# Mutational analysis of a minibinder against a Paenibacillus protein

The target was a copper amine oxidase-like N-terminal domain-containing protein from Paenibacillus.

Target sequence: MYDYHFPCFKFGSVVKAEVQKGQKISDNVLKSDVTIKVNNNVVEADEESSLLHYKGRTYLPLRAVAQAMGGWVSYDPRTKRIDIDHQPMKTMKSSKNARTRKGNFTLSLYSSKTVYKAGEPIDIWSTLQYEGDDRIEIIHPNRMILYSIRDEAGQATEDMTQVARKQTVFEPGDMVLDALNSFHLVTYNFLYNRDTAPEAVVNDPFSDNVRRAFLPAGKYRILAYTSSLEEEGAGEKLDELRVELEIEVQE

Starting minibinder sequence: MKAYELDKGVTVYISEDLETFEVEQPEDADYEVMNIKAGDDVLVQVRPRGTNKVDIYRIDENDNVTKIL

Predicted complex (target, then binder):
Amino acid sequence: MYDYHFPCFKFGSVVKAEVQKGQKISDNVLKSDVTIKVNNNVVEADEESSLLHYKGRTYLPLRAVAQAMGGWVSYDPRTKRIDIDHQPMKTMKSSKNARTRKGNFTLSLYSSKTVYKAGEPIDIWSTLQYEGDDRIEIIHPNRMILYSIRDEAGQATEDMTQVARKQTVFEPGDMVLDALNSFHLVTYNFLYNRDTAPEAVVNDPFSDNVRRAFLPAGKYRILAYTSSLEEEGAGEKLDELRVELEIEVQE
Amino acid sequence: MKAYELDKGVTVYISEDLETFEVEQPEDADYEVMNIKAGDDVLVQVRPRGTNKVDIYRIDENDNVTKIL
Repeated sequence: MYDYHFPCFKFGSVVKAEVQKGQKISDNVLKSDVTIKVNNNVVEADEESSLLHYKGRTYLPLRAVAQAMGGWVSYDPRTKRIDIDHQPMKTMKSSKNARTRKGNFTLSLYSSKTVYKAGEPIDIWSTLQYEGDDRIEIIHPNRMILYSIRDEAGQATEDMTQVARKQTVFEPGDMVLDALNSFHLVTYNFLYNRDTAPEAVVNDPFSDNVRRAFLPAGKYRILAYTSSLEEEGAGEKLDELRVELEIEVQE
Repeated sequence: MKAYELDKGVTVYISEDLETFEVEQPEDADYEVMNIKAGDDVLVQVRPRGTNKVDIYRIDENDNVTKIL
């Protein structure tokens, strides 16, 4: 619940009968074994972010789902307000995009703006769309779309993938959507803006690492590219797709 | 692959071309390795087990491992 105390326990002759902070509401909360996909990516639950069933409803870990959708979640403990700053991941409209097709796959990279203000959330996402006529299965590592951020000094980031492989079924027209989420921006800043990086807030479950999810002023090249994809049965690796766009962040 | 010890029995193996990784850890390890990014240094994102927090380790050009978040 909230850790806000009821400020008006009593006023002279008035006794308020309200639910106490932290009052037990029910012991019938059950752990769920339901699988959740966000934009065709499985949201992995753990002990802290377990899915729950209560009174016929499924409850989801707020931060895990919001981040999977490309959102930023912050919590102000003084005001007890949770803010979710979402990307418009449900909109395919953008002022800047790049795309390429090889075989039956199209990789597209989108940015909502060509120029962002410093401190403004960066709203960039990619899609990998299957345009073939037949159901296929793709063997791939943990991620199918990877990102690199390159600044004006030529400093860049690269993603790595796990050696372990997964299989994903694609029906004609299926799409994988992946956002350039806050983790990509935070790690870029930790690598290349260490003198201005915010001090760490450790072991606070409401730590606002999202505040490091902005880029300093400058020009950036954002590259999206596919990981090692292989069509099952054919035994052939698919050609790598790569798309790039440039954005500017102004003071 | 090169091996890097993070903490409490967690070892990350990173390919020489910096494209792939593997993780070796006991079943009761305190952390899960979520992602690895390469740049001038290598950053390893780990999640303390049972949390949604992010801890970050840096591997520098001399193969020194430090926790930075």

All structures and effects on binding were predicted by computer rather than measured.

1. T20I/V54A left predicted binding essentially unchanged. Both binder loop positions had only grazed the target; now I20 met target V163 and A54 met target F206. These added nonpolar contacts brought no evident benefit, and the starting design remained the running best.

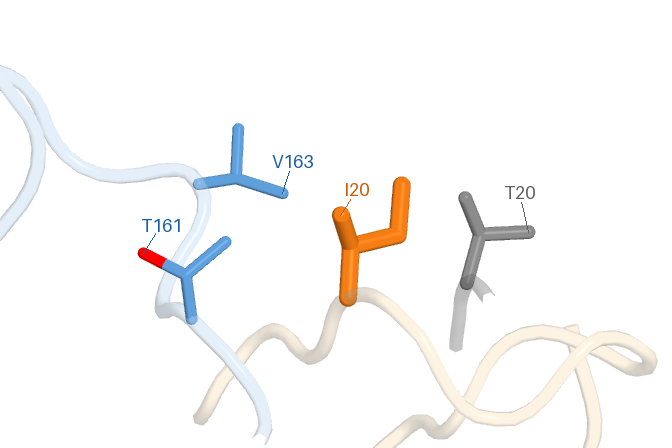
T20I beside target T161 and V163, with the old side chain in gray, the new one in orange and target residues in blue. Throughout, dashed lines are the polar contacts of just the one model drawn; the text counts only contacts that most of the models share.

2. Q45N/K53D was predicted to weaken binding greatly. Binder Q45 had rested against target F183, and K53 against target N203. The mutations shortened an amide side chain and reversed a loop charge, but the variant could not be placed reliably on the target, leaving the cause unresolved.

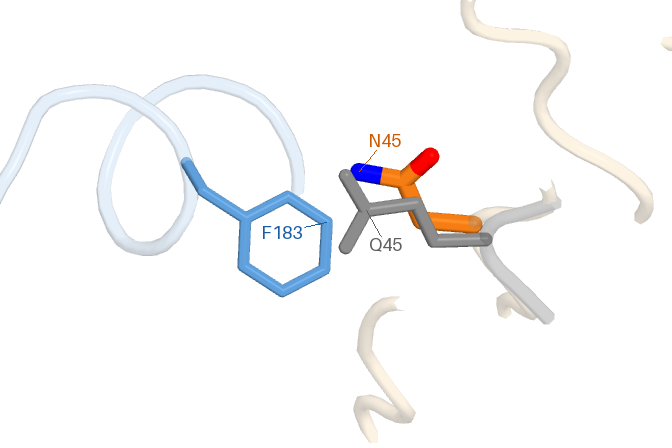
Q45N near target F183, with the variant laid onto the earlier pose.

3. N35Y/I36M scored below the running best. The binder shifted: position 35 moved from target F183 to M160, while position 36 gave up its backbone hydrogen bond with target M160 and faced the region around F183 and T187. Binder E19 also lost its backbone bond to target T161, so disturbed strand pairing may have outweighed the new contacts.

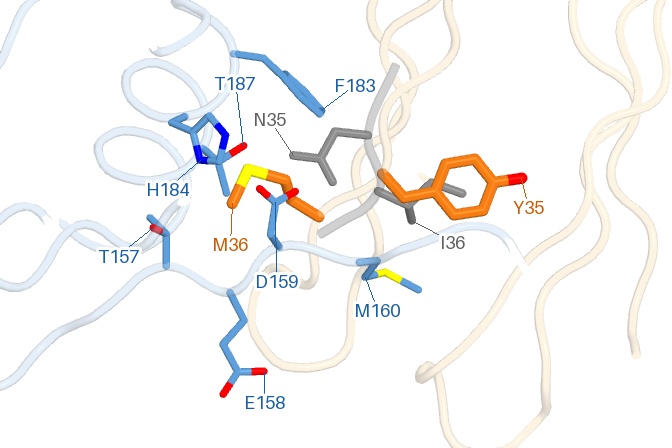
N35Y/I36M with target T157, E158, D159, M160, F183, H184 and T187, the old binder laid onto the new pose.

4. For A38M/D40E, the predicted effect was strongly negative. Binder A38 had paired with the backbone of target E158, and the backbone of D40 had hydrogen-bonded to target Y192. Longer side chains may have disrupted this close approach, although no dependable complex emerged to confirm it.

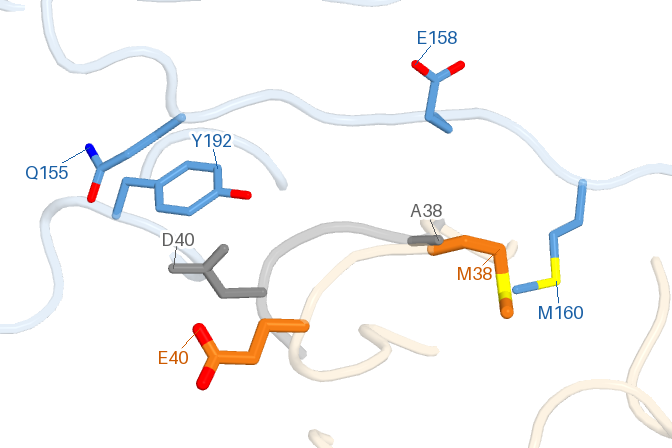
A38M/D40E laid onto the earlier pose, near target Q155, E158, M160 and Y192.

5. K37G/K53R was expected to reduce affinity. Binder K37 had formed a salt bridge with target D159 and a hydrogen bond with H184 while lying against F183 and T187. Glycine, lacking a side chain, kept only glancing contact. Binder R53 also lost hold of target N203 and the pose shifted, so either mutation could have contributed.

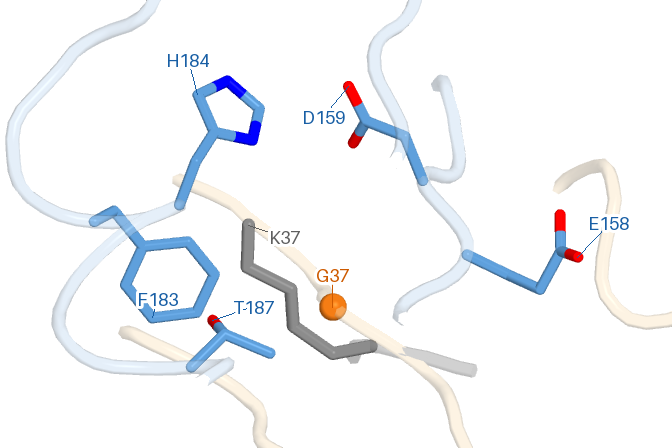
K37G beside target E158, D159, F183, H184 and T187.

6. L18F/I56A scored far below the running best. Binder L18 had contacted target M160, and I56 had contacted target F190. Enlarging the first could have caused crowding, and trimming the second removed hydrophobic surface, but the variant's position was too uncertain to test either explanation.

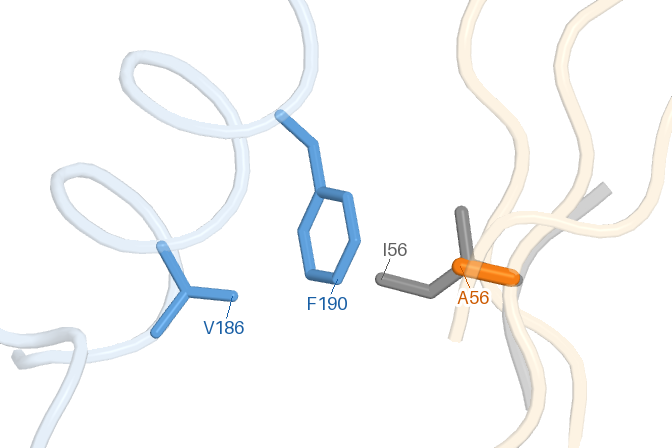
I56A laid onto the earlier pose, near target V186 and F190.

7. I36L/K37G was predicted to weaken binding sharply. Binder I36 had met target M160 through both backbone and side chain, and leucine lacks the β-branching that favors strands. Glycine again removed the lysine that paired with target D159. No reliable arrangement was found for this variant.

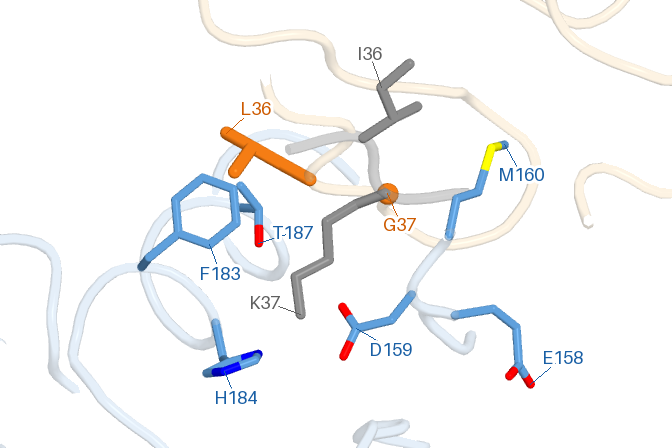
I36L/K37G laid onto the earlier pose, with target E158, D159, M160, F183, H184 and T187.

8. A38Y/L69I had a large negative predicted effect. Binder A38 had adjoined target E158, while terminal L69 had touched target F190 and A200. The new contacts could not be assigned. As in variant 4, a bulky residue at position 38 may have obstructed strand pairing, though neither variant isolated it.

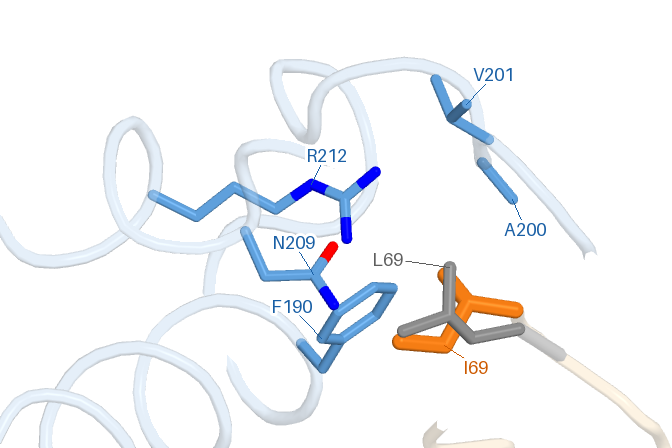
L69I laid onto the earlier pose, near target F190, A200, V201, N209 and R212.

9. M34H/Q45S was predicted to strengthen binding greatly. Binder M34 had made no stable contact, whereas H34 hydrogen-bonded to target R143 and D159 and leaned against F183. Histidine's polar, aromatic ring plausibly suited this mixed surface. The smaller S45 retained contact with target F183. The binder also shifted, so that N35 took over the backbone bond to target M160 and I36 met target F183. Both mutations were carried forward in the new running best, their separate contributions unknown.

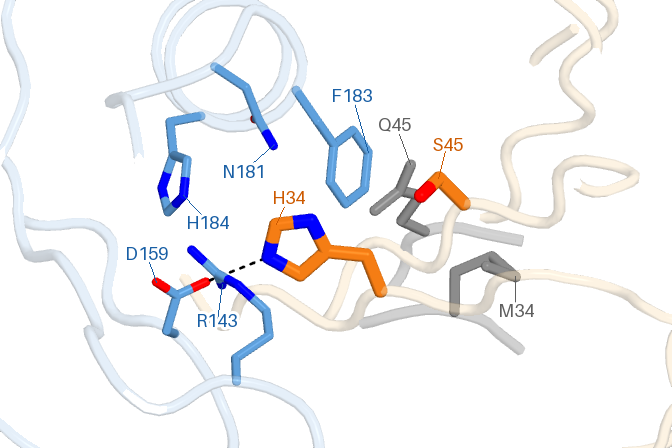
M34H/Q45S among target R143, D159, N181, F183 and H184.

10. N35L/V54E was expected to enhance affinity. Binder L35 preserved the backbone bond to target M160 and offered that methionine a hydrophobic neighbor in place of an amide. Loop residue V54 had lacked a steady partner, but E54 formed a salt bridge with target R212. Another appeared between binder D41 and target R194, while contacts with target Y192 were lost. Either mutation may have helped, and both joined the running best.

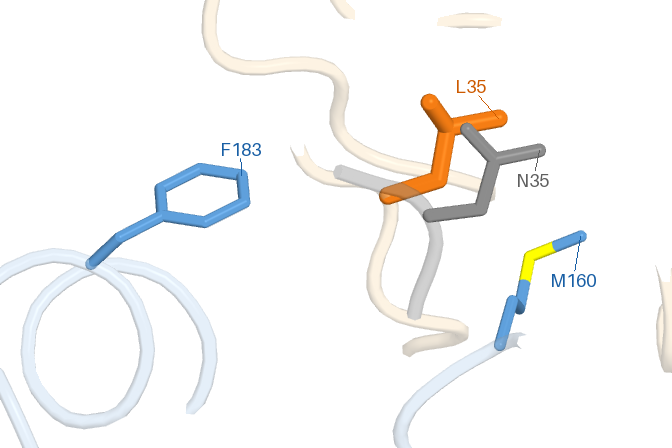
N35L beside target M160 and F183.

11. F21T/I36Y scored far below the new running best. Binder T21 kept the backbone bonds to target T161 and V163 but lost the ring's contacts with T161 and Q162. Y36 occupied the same site as isoleucine and added a hydrogen bond to target R143, while binder H34 lost its bond to target D159. Reduced coverage at 21 or crowding at 36 could explain the result.

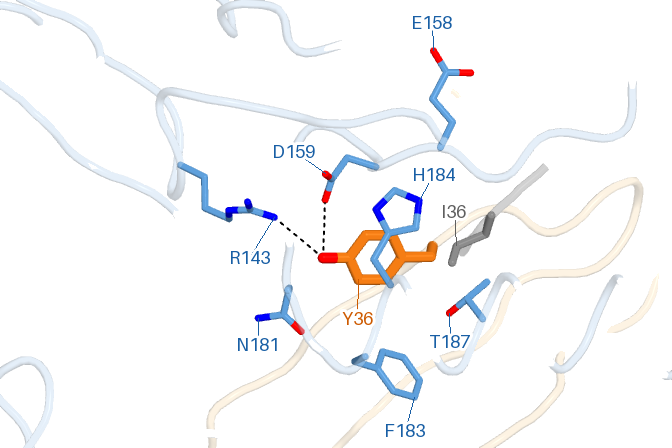
I36Y among target R143, D159, F183, H184 and T187.

12. The predicted effect of E22Y/L43Y was negative. Binder E22 had contacted target V163 and hydrogen-bonded to the backbone of A164; tyrosine merely brushed V163. Y43 retained leucine's contacts with target F183, T187 and F190 and reached L191, but binder D41 lost contact with target F190. The added aromatic surface apparently did not compensate.

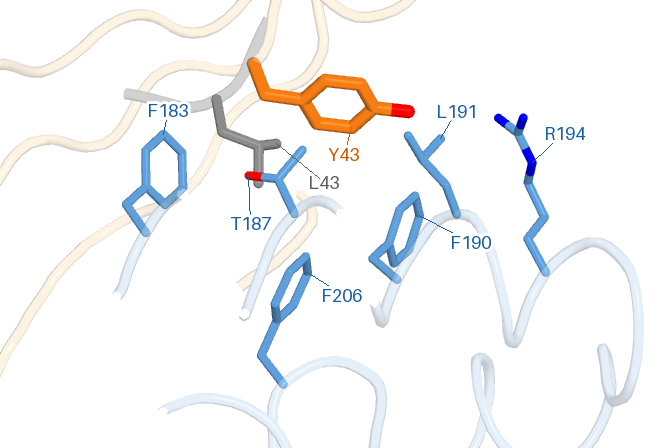
L43Y beside target F183, T187, F190, L191, R194 and F206.

13. H34N/G39M scored about level with the running best and was not retained. Binder N34 still touched target F183 but lost histidine's interactions with R143, D159 and H184. M39 gained contacts with target Q155, A156 and L191, including a backbone bond to A156. Gains and losses may have canceled.

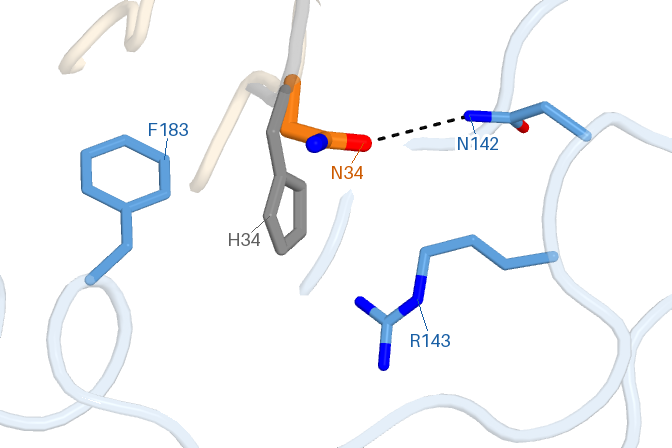
H34N near target N142, R143 and F183, the old binder laid onto the new pose.

14. L35I/R49E made no appreciable difference to predicted affinity, and the running best stood. Like leucine, binder I35 lay against target M160 and bonded to its backbone, suggesting that either isomer suited the site. Binder position 49 had no lasting target contact with either charge.

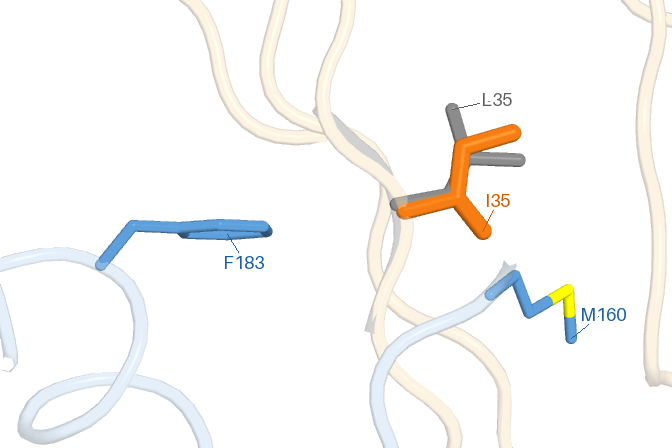
L35I beside target M160 and F183.

15. E22D/I36R was expected to reduce affinity substantially. The shorter binder D22 lost the hydrogen bond to target A164. R36 gained a salt bridge with target D159 and a hydrogen bond with H184, but binder H34 lost its interactions with those same residues. Arginine may thus have displaced an existing partner rather than adding to it.

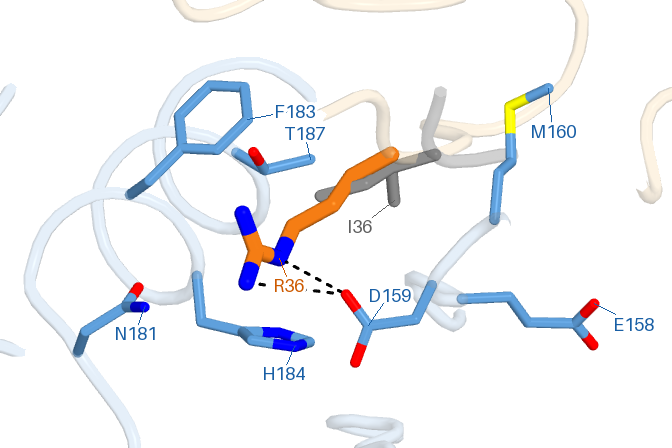
I36R among target D159, M160, F183, H184 and T187.

16. For I36Q/K37R, the predicted effect was roughly neutral, and neither mutation was kept. Binder Q36 preserved isoleucine's contacts and hydrogen-bonded to target D159 and T187, suggesting that this partly polar site could accept an amide. R37, like lysine, paired with the backbone of target E158 and touched M160.

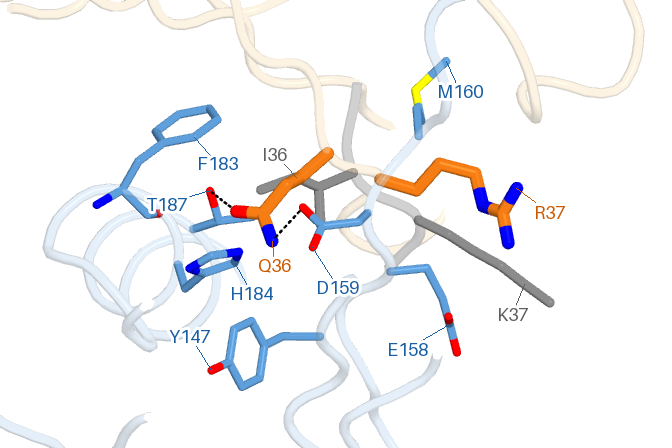
I36Q/K37R with target Y147, E158, D159, M160, F183, H184 and T187.

17. M1F/L69D left expected affinity much the same. Both ends of the binder had only skimmed the target; now F1 rested on target V163 and the backbone of D69 hydrogen-bonded to target R212. These terminal contacts seemed to add little, and the running best was unchanged.

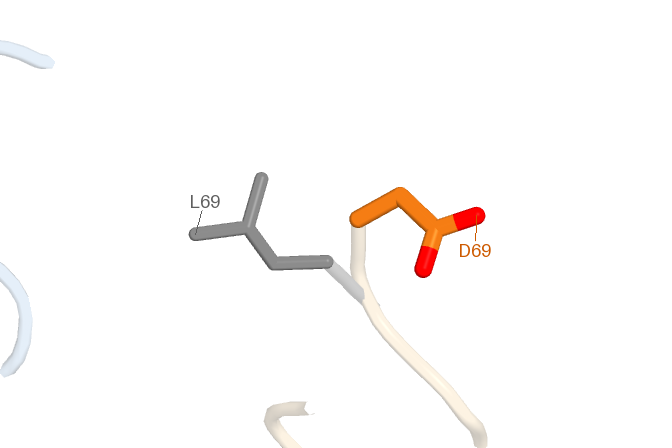
L69D, with the old binder laid onto the new pose and no target residue close enough to draw.

18. F21N/H34V was predicted to weaken binding. Binder N21 kept the backbone pairing and added a hydrogen bond to target T161, but lost contact with M160. V34 retained only target F183 among histidine's partners, and binder E22 lost its bond to target A164. Losses at either mutated position could have been responsible.

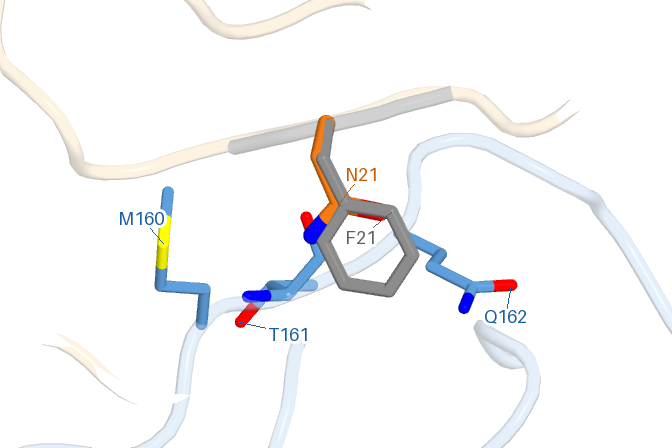
F21N beside target M160, T161 and Q162.

The best design overall was variant 10, which carried M34H/N35L/Q45S/V54E and was predicted to bind far more strongly than the starting design.

Final sequence: MKAYELDKGVTVYISEDLETFEVEQPEDADYEVHLIKAGDDVLVSVRPRGTNKEDIYRIDENDNVTKIL

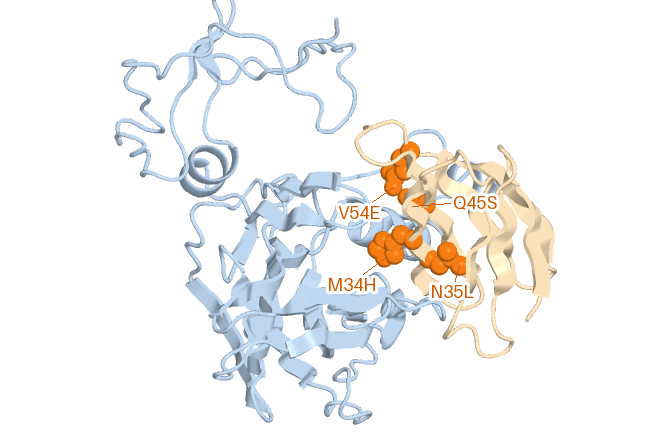
The final complex, with the target in pale blue, the binder in pale orange and side chains that differ from the start as orange spheres.

The predictions favored a binder that paired its backbone with the target stretch from E158 to V163, through binder positions 19, 21, 35 and 37. Around target M160, they favored hydrophobic side chains: phenylalanine at 21 and leucine or isoleucine at 35. The target helix bearing F183, T187 and F190 was covered by isoleucine or glutamine at 36, leucine at 43, a small serine at 45 and isoleucine at 56. Polar partners completed the interface: binder H34 for target D159, E22 for the backbone of target A164, and acidic D41 and E54 for target R194 and R212.

The predictions disfavored variants that replaced binder F21 or E22, or put tyrosine or arginine at 36. In the starting pose, they also disfavored glycine at 37, bulk at 38 and alanine at 56. Because mutations came in pairs, these individual preferences remain inferences. Extra contacts alone were often insufficient, and the favored designs added complementary partners while keeping backbone pairing and hydrophobic cover.